Biochemist: Which surface does this nanobody cover on its target, a type II RelE/ParE family toxin from Enterobacterales?
The target sequence: MKEQLDIEYTATAKNTLVEIIRHLKANNVPPMPVVGEIITAFEARVSQFSTGCQICPELLKLGCDKYRECNTVNGYRVIYSLEDSLITVHAFLAQKQDIQQILFNRLIAP
The starting nanobody: QVQLVESGGGLVQAGGSLRLSCAASGFKGRYTRNRWYRQAPGKEREWVAAIFFNIDLMYYADSVKGRFTISRDNAKNTVYLQMNSLKPEDTAVYYCNVFTLTRSGSRQEYWGQGTQVTVSA

Predicted complex (target, then binder):
């Protein structure tokens, strides 16, 4: 019998999403369609296959296999972990963001 | 099955306040966000406000920012739109919109029938 997955978002995830919203507004892009699609695409993907996204390659090279990344529309990346049927979202990354900087500032310093 | 019950519309003078409610029931799947839209006569439906439940993120159209507040009653599956400092330009039918996501990843979107808000000068 499969258990239903729960999805939770950390304060770091919320903060990174707010930064994406700020950037979109600064470039005169309406943020709500973009944000809605990021969240919807991510949640749809992990509801279908909770381990279907690859382990984050940058973190794996550092010896950490706890975090996966889901690539969504327009190149946004969602960093999450899975433990005991709970999906925890740790960050939303814009295309080509430096993940090492995010590691120190957002994932490692909760 | 799925039911959205909107209430709180009415006639109010400019500068006044109204509180719209959207009570949701009968959903299958995960209830992820609620949005408010409005449609004035002769205009296209426009987005007003959104709340994303799990991430606790609220966002507003520029035309209503600072005047409208979206909120949720955690116990009742009800979302509110508090509308303050109303202007005649806010006159419209206001629609509640609910978005759910099934376990299989299917996206489901539901609309209420709308509630009329009329702001007189």
């Amino acid at each position: 019998m499969k258990e239903q997955l729960d999805i939770e978002y950390t304060a770091t995830a919320k903060n990174t999403l707010v930064e994406i919203i700020r950037h979109l507004k600064a470039n005169n892009v309406p943020p709500m369609p973009v944000v809605g699609e990021i969240i919807t695409a991510f949640e749809a993907r992990v509801s279908q296959f909770s381990t279907g996204c690859q382990i984050c390659p940058e973190l794996l090279k550092l010896g950490c296999d706890k975090y996966r990344e889901c690539n969504t529309v327009n190149g946004y990346r969602v960093i999450y972990s899975l433990e005991d049927s709970l999906i925890t979202v740790h960050a939303f990354l814009a295309q080509k963001q430096d993940i090492q900087q995010i590691l120190f500032n957002r994932l490692i310093a909760p | 099955q799925v039911q959205l019950v909107e209430s709180g519309g009415g006639l109010v003078q400019a500068g006044g306040s109204l509180r719209l409610s959207c009570a949701a029931s009968g959903f299958k799947g995960r209830y992820t966000r609620n949005r408010w839209y409005r449609q004035a006569p002769g205009k296209e439906r426009e987005w007003v406000a959104a709340i994303f439940f799990n991430i606790d993120l609220m966002y507003y159209a520029d035309s209503v920012k600072g005047r409208f507040t979206i909120s949720r009653d955690n116990a009742k599956n009800t979302v509110y739109l508090q509308m303050n400092s109303l202007k005649p330009e806010d006159t419209a039918v206001y629609y509640c919109n609910v978005f759910t996501l099934t376990r299989s990843g299917s996206r489901q979107e539901y609309w209420g029938q709308g509630t009329q808000v009329t702001v007189s000068a």

Structural biologist: Mainly a helical face and neighboring strand residues. Numbering is sequential along each chain, not by an antibody scheme. All structures and binding effects here are computed, and confirming them would take experiments.

Biochemist: What does the nanobody's first trial, F52M+L101K+T102Q+R103E, do?

Structural biologist: It ranks far lower, with no reliable pose. Originally, CDR2's F52 covers target M32, V35, G36 and I39, while CDR3's L101 meets target E43 and A44. Losing either hydrophobic side chain could matter, but the edits are not separated.

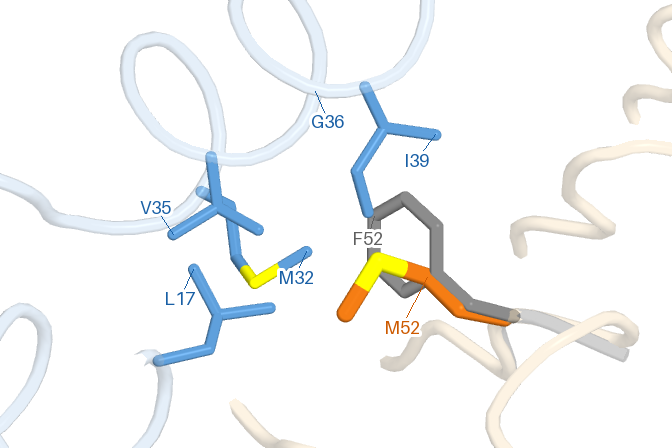
F52M, overlaid on the earlier pose, near target M32, V35, G36 and I39, with the old side chain gray, the new orange and target residues blue. In every panel, a dashed line is a polar contact in that particular model; the description keeps to bonds found in a majority of the models.

Biochemist: And R33G+I55T?

Structural biologist: It comes out far behind, and its placement is uncertain. CDR1's R33 hydrogen-bonds to the target's G36 backbone, and CDR2's I55 nestles against target Y9, K14 and F92. Smaller, polar threonine may suit that patch poorly.

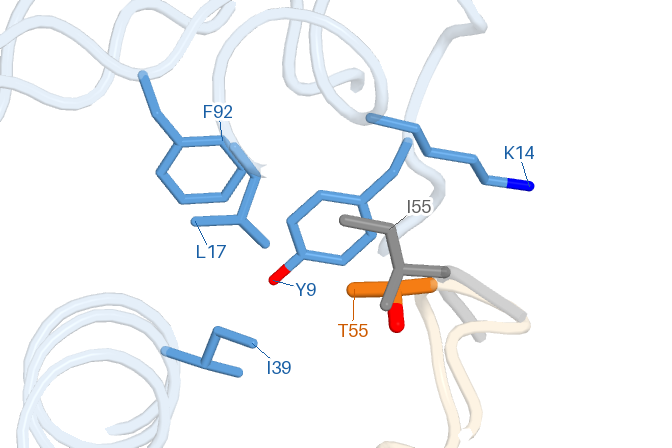
I55T beside target Y9, K14 and F92.

Biochemist: What about Y59Q+L101W?

Structural biologist: That is predicted to impair binding greatly, leaving no dependable pose. Glutamine removes the CDR2 ring lying against target I21, K25, P31 and M32, and tryptophan might crowd target E43 and A44.

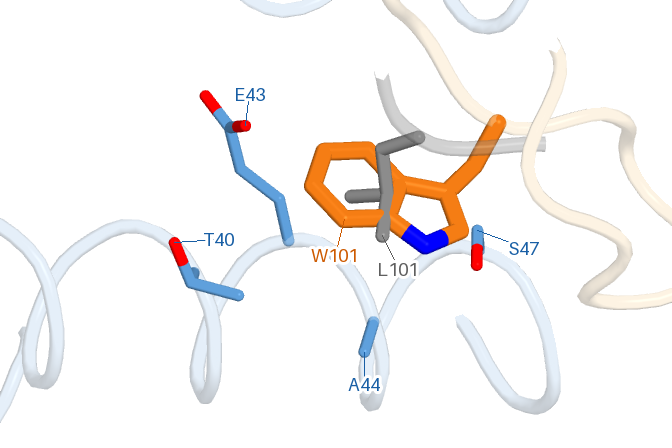
L101W near target E43 and A44.

Biochemist: Next, R33P+F52W+L57T+R103N?

Structural biologist: It ranks far worse, without a trustworthy pose. Tryptophan may overfill F52's site, threonine shortens CDR2's reach toward target I21, and proline constrains the backbone. The starting design remains the incumbent.

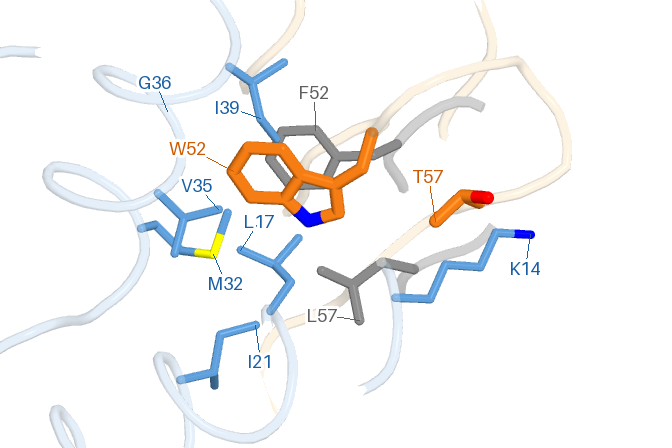
F52W and L57T near target I21, M32, V35 and I39.

Biochemist: How does L57F+R103S fare?

Structural biologist: It ranks higher and becomes the incumbent. F57 keeps leucine's contact with target I21, offering a broader hydrophobic face. CDR3's position 103 leaves target Q4 and grazes S47. The backbone hydrogen bond to target K14 passes from binder D56 to I55. Either edit could account for the gain.

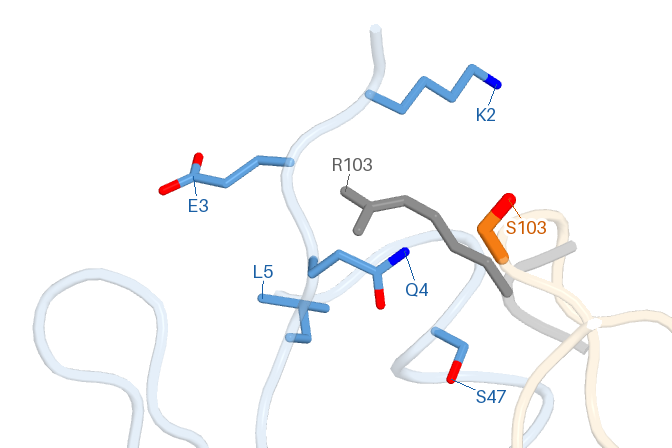
R103S near target Q4 and S47.

Biochemist: Then Y31R+S104G?

Structural biologist: It comes out ahead, and both edits carry forward. Position 31 in CDR1 has no lasting contact before or after, and 104 only brushes the target around Q48. Binder L101 gains target S47, perhaps through loop flexibility, but the contacts explain little.

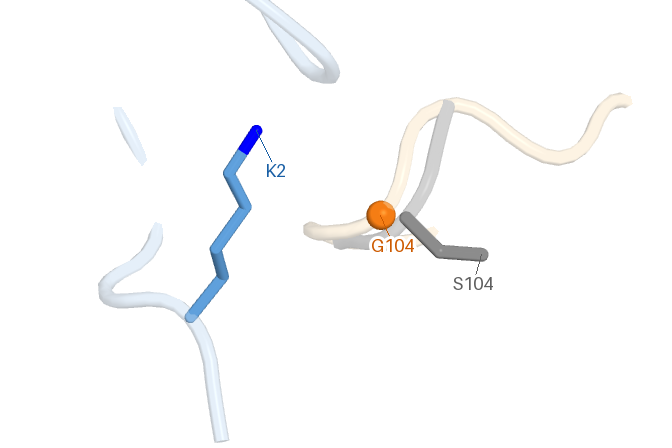
S104G with target K2.

Biochemist: What happens with T32Y+N54S+L101P+S103G?

Structural biologist: It ranks far lower, with no credible pose. The incumbent's N54, in CDR2, hydrogen-bonds to target E43, and L101 rests against E43, A44 and S47. Serine may fall short, proline may distort CDR3, and tyrosine adds bulk near E43.

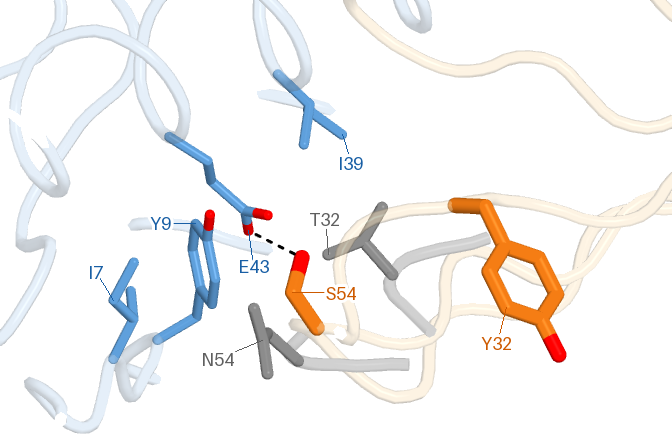
N54S and T32Y near target Y9, I39 and E43.

Biochemist: And Y59L+G105K?

Structural biologist: The pair ranks worse. Leucine keeps target M32 but loses I21 and P31. In CDR3, K105 leans on target Q48, while L101 loses S47 and R107 loses A44. Lysine may displace the loop, though neither edit is isolated.

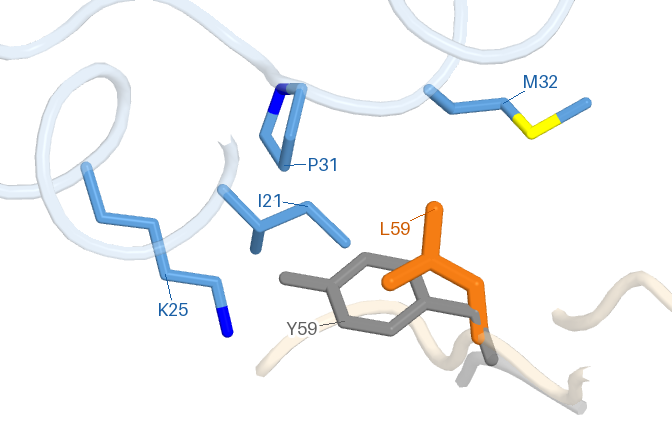
Y59L near target I21, P31 and M32.

Biochemist: What of F52Y+G104Y?

Structural biologist: It falls far behind in the prediction. Y52 retains target M32, G36 and I39 but loses V35, and Y104 turns from target S47 and Q48 to K2. A hydroxyl may be unwelcome in F52's nonpolar site, or bulk at 104 may disturb CDR3.

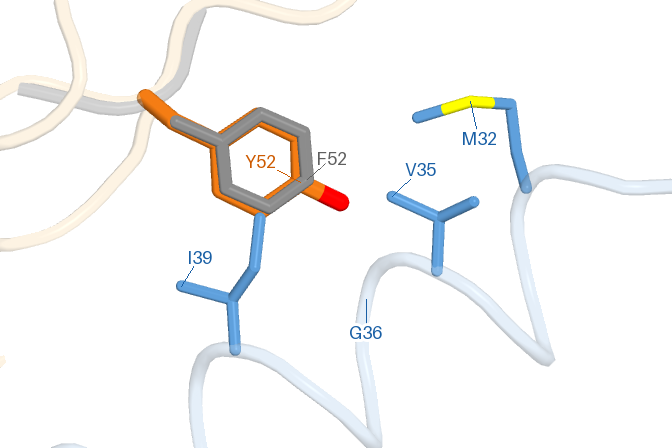
F52Y beside target M32, V35, G36 and I39.

Biochemist: How about R33S+T102D?

Structural biologist: It is predicted to improve binding and becomes the incumbent. Both positions give up faint contacts, 33 with target G36 and T40, and 102 with Q4 and S47. Binder R30 gains a hydrogen bond to the target's L5 backbone, and R35 reaches target M32, so the benefit may be indirect.

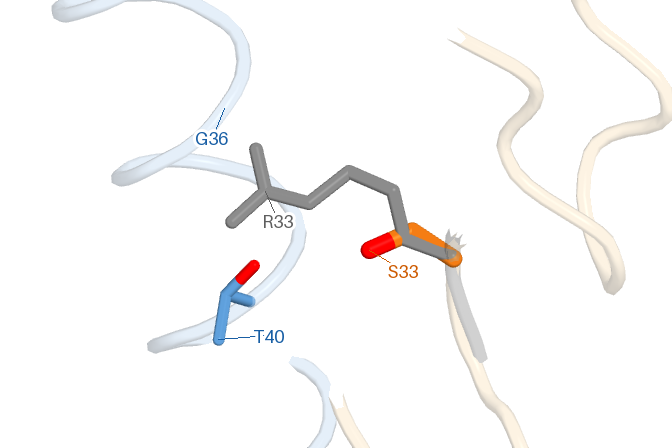
R33S near target G36 and T40.

Biochemist: Next comes N54F+Y59R+S103R+G105P.

Structural biologist: It ranks lower. Phenylalanine cannot keep N54's hydrogen bond to target E43, and R59 loses P31 and M32. Binder I55 also loses target F92 and its bond to K14, while F57 loses I21, suggesting a loosened CDR2.

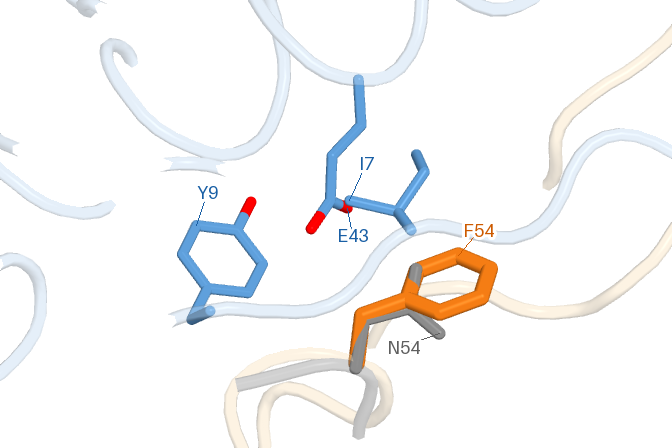
N54F near target I7, Y9 and E43.

Biochemist: And F57L+F99I?

Structural biologist: It ranks about level, so the incumbent stays. F57 lies against target L17, V18 and I21, whereas leucine only skims L17 and V35. CDR3's previously unengaged position 99 now brushes target T40. The contacts do not explain the tie, but the ring appears dispensable here.

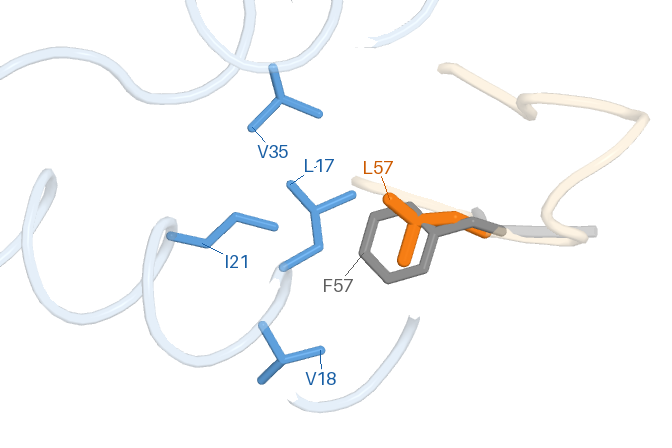
F57L near target L17, V18, I21 and V35.

Biochemist: What does N54R+I55L do?

Structural biologist: It comes out behind. R54 touches target I7 and Y9 but loses E43, including the hydrogen bond. L55 keeps the backbone bond to target K14 but trades packing there for I39. Binder R30 also loses its links to target L5 and D6. These lost polar contacts may contribute.

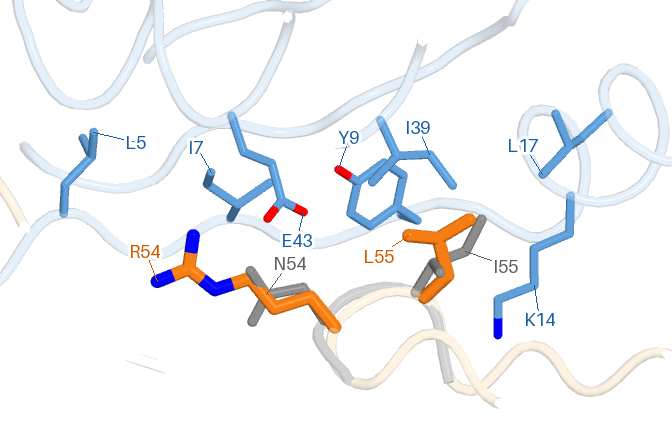
I55L and N54R near target Y9, K14, I39 and E43.

Biochemist: Then F52V+F57V?

Structural biologist: It is predicted to impair binding severely, and no pose is convincing. The rings cover target M32, G36 and I39, and L17, V18 and I21, respectively. Valines are hydrophobic but probably too short to fill this surface.

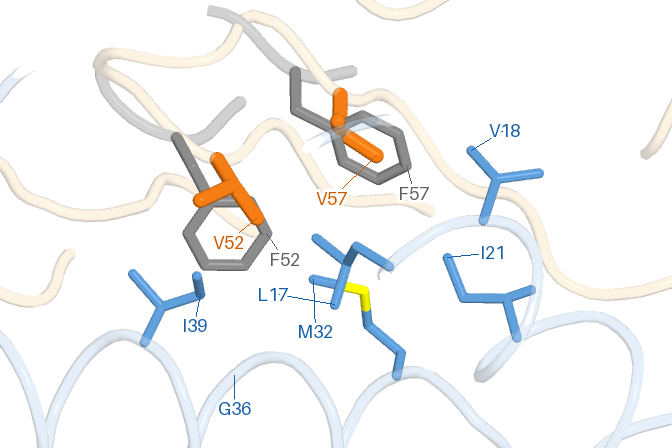
F52V and F57V near target L17, I21, M32 and I39.

Biochemist: How does T32V+N54K+Y59L+R107I rank?

Structural biologist: It ranks better and becomes the incumbent. K54 loses the hydrogen bond to target E43 but stays against it and forms a salt bridge with D6, while binder R30 switches from D6 to E43. V32 lightly meets target I39, T40 and E43. I107 gives up the salt bridge to target E37 but keeps T40 and A44. L59 now holds target I21 and M32, so its earlier setback probably reflects context or G105K. No edit earns the credit alone.

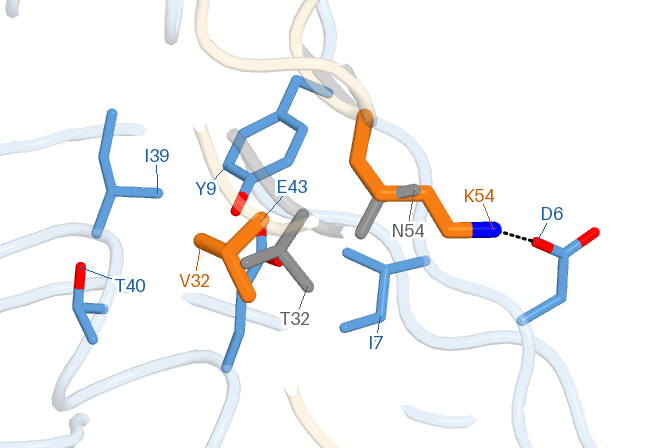
N54K and T32V near target D6, Y9, I39 and E43.

Biochemist: And K28T+G104R?

Structural biologist: The ranking is essentially unchanged, and the incumbent stays. CDR1's position 28 remains unengaged, and 104 still only grazes target Q48. Arginine's apparent tolerance suggests there is room at 104.

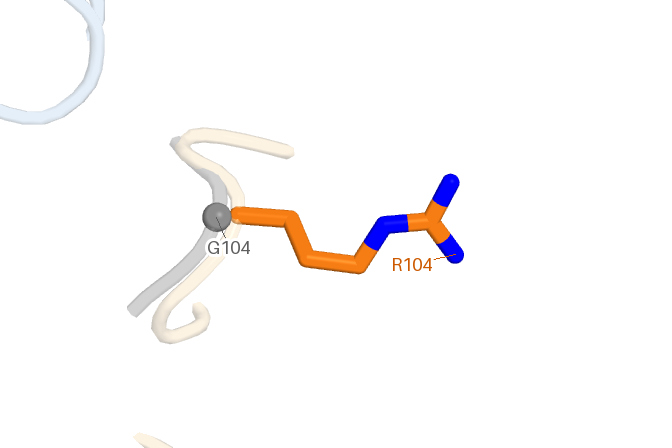
G104R, with no target residue close enough to draw.

Biochemist: What about V32Y+R35K+S103A+I107L?

Structural biologist: It ranks far worse. Y32 adds hydrogen bonds to target G36 and T40, and K35 keeps M32, but L107 loses target A44 and binder D62 loses its salt bridge to K25. Tyrosine's bulk may shift the nanobody, though that is inference.

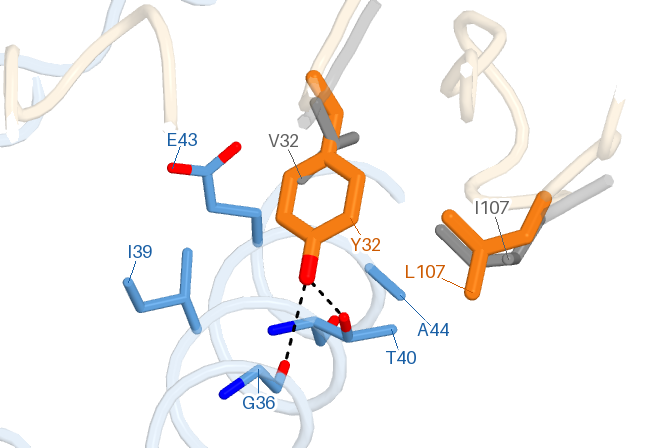
V32Y and I107L near target G36, T40 and A44.

Biochemist: Which design is best overall?

Structural biologist: The one accumulating L57F+R103S, Y31R+S104G, R33S+T102D and T32V+N54K+Y59L+R107I. It ranks far higher than the start, with a confidently predicted interface.
Its sequence: QVQLVESGGGLVQAGGSLRLSCAASGFKGRRVSNRWYRQAPGKEREWVAAIFFKIDFMLYADSVKGRFTISRDNAKNTVYLQMNSLKPEDTAVYYCNVFTLDSGGSIQEYWGQGTQVTVSA

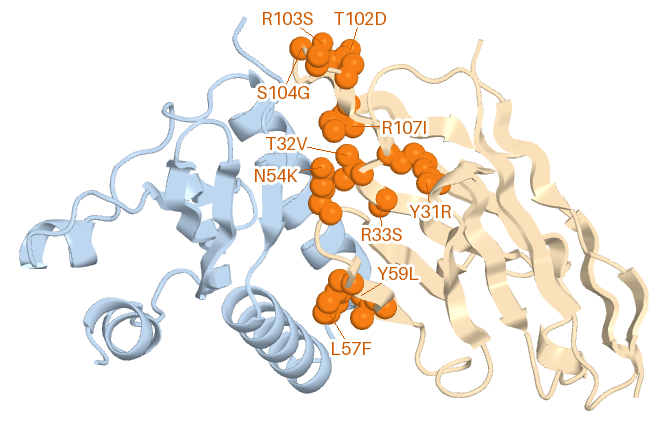
The final complex, target pale blue and binder pale orange, with changed side chains as orange spheres.

Biochemist: So what does this target want?

Structural biologist: The predictions favor a hydrophobic core from CDR2: F52 against target V35, G36 and I39, I55 against Y9, K14 and F92, phenylalanine or perhaps leucine at 57 near L17, and L59 against I21 and M32. Binder R35 and framework W47 also cover M32, while L101 and I107 supply aliphatic contact around target A44. At the rim, they favor complementary charges: binder K54 with target D6, R30 with E43, and D62 with K25. Binder positions 28 and 104 look more forgiving. With the caution that edits always come in combination, the predictions argue against replacing F52, I55 or L101, shrinking 57 to valine or threonine, or putting tyrosine at 32.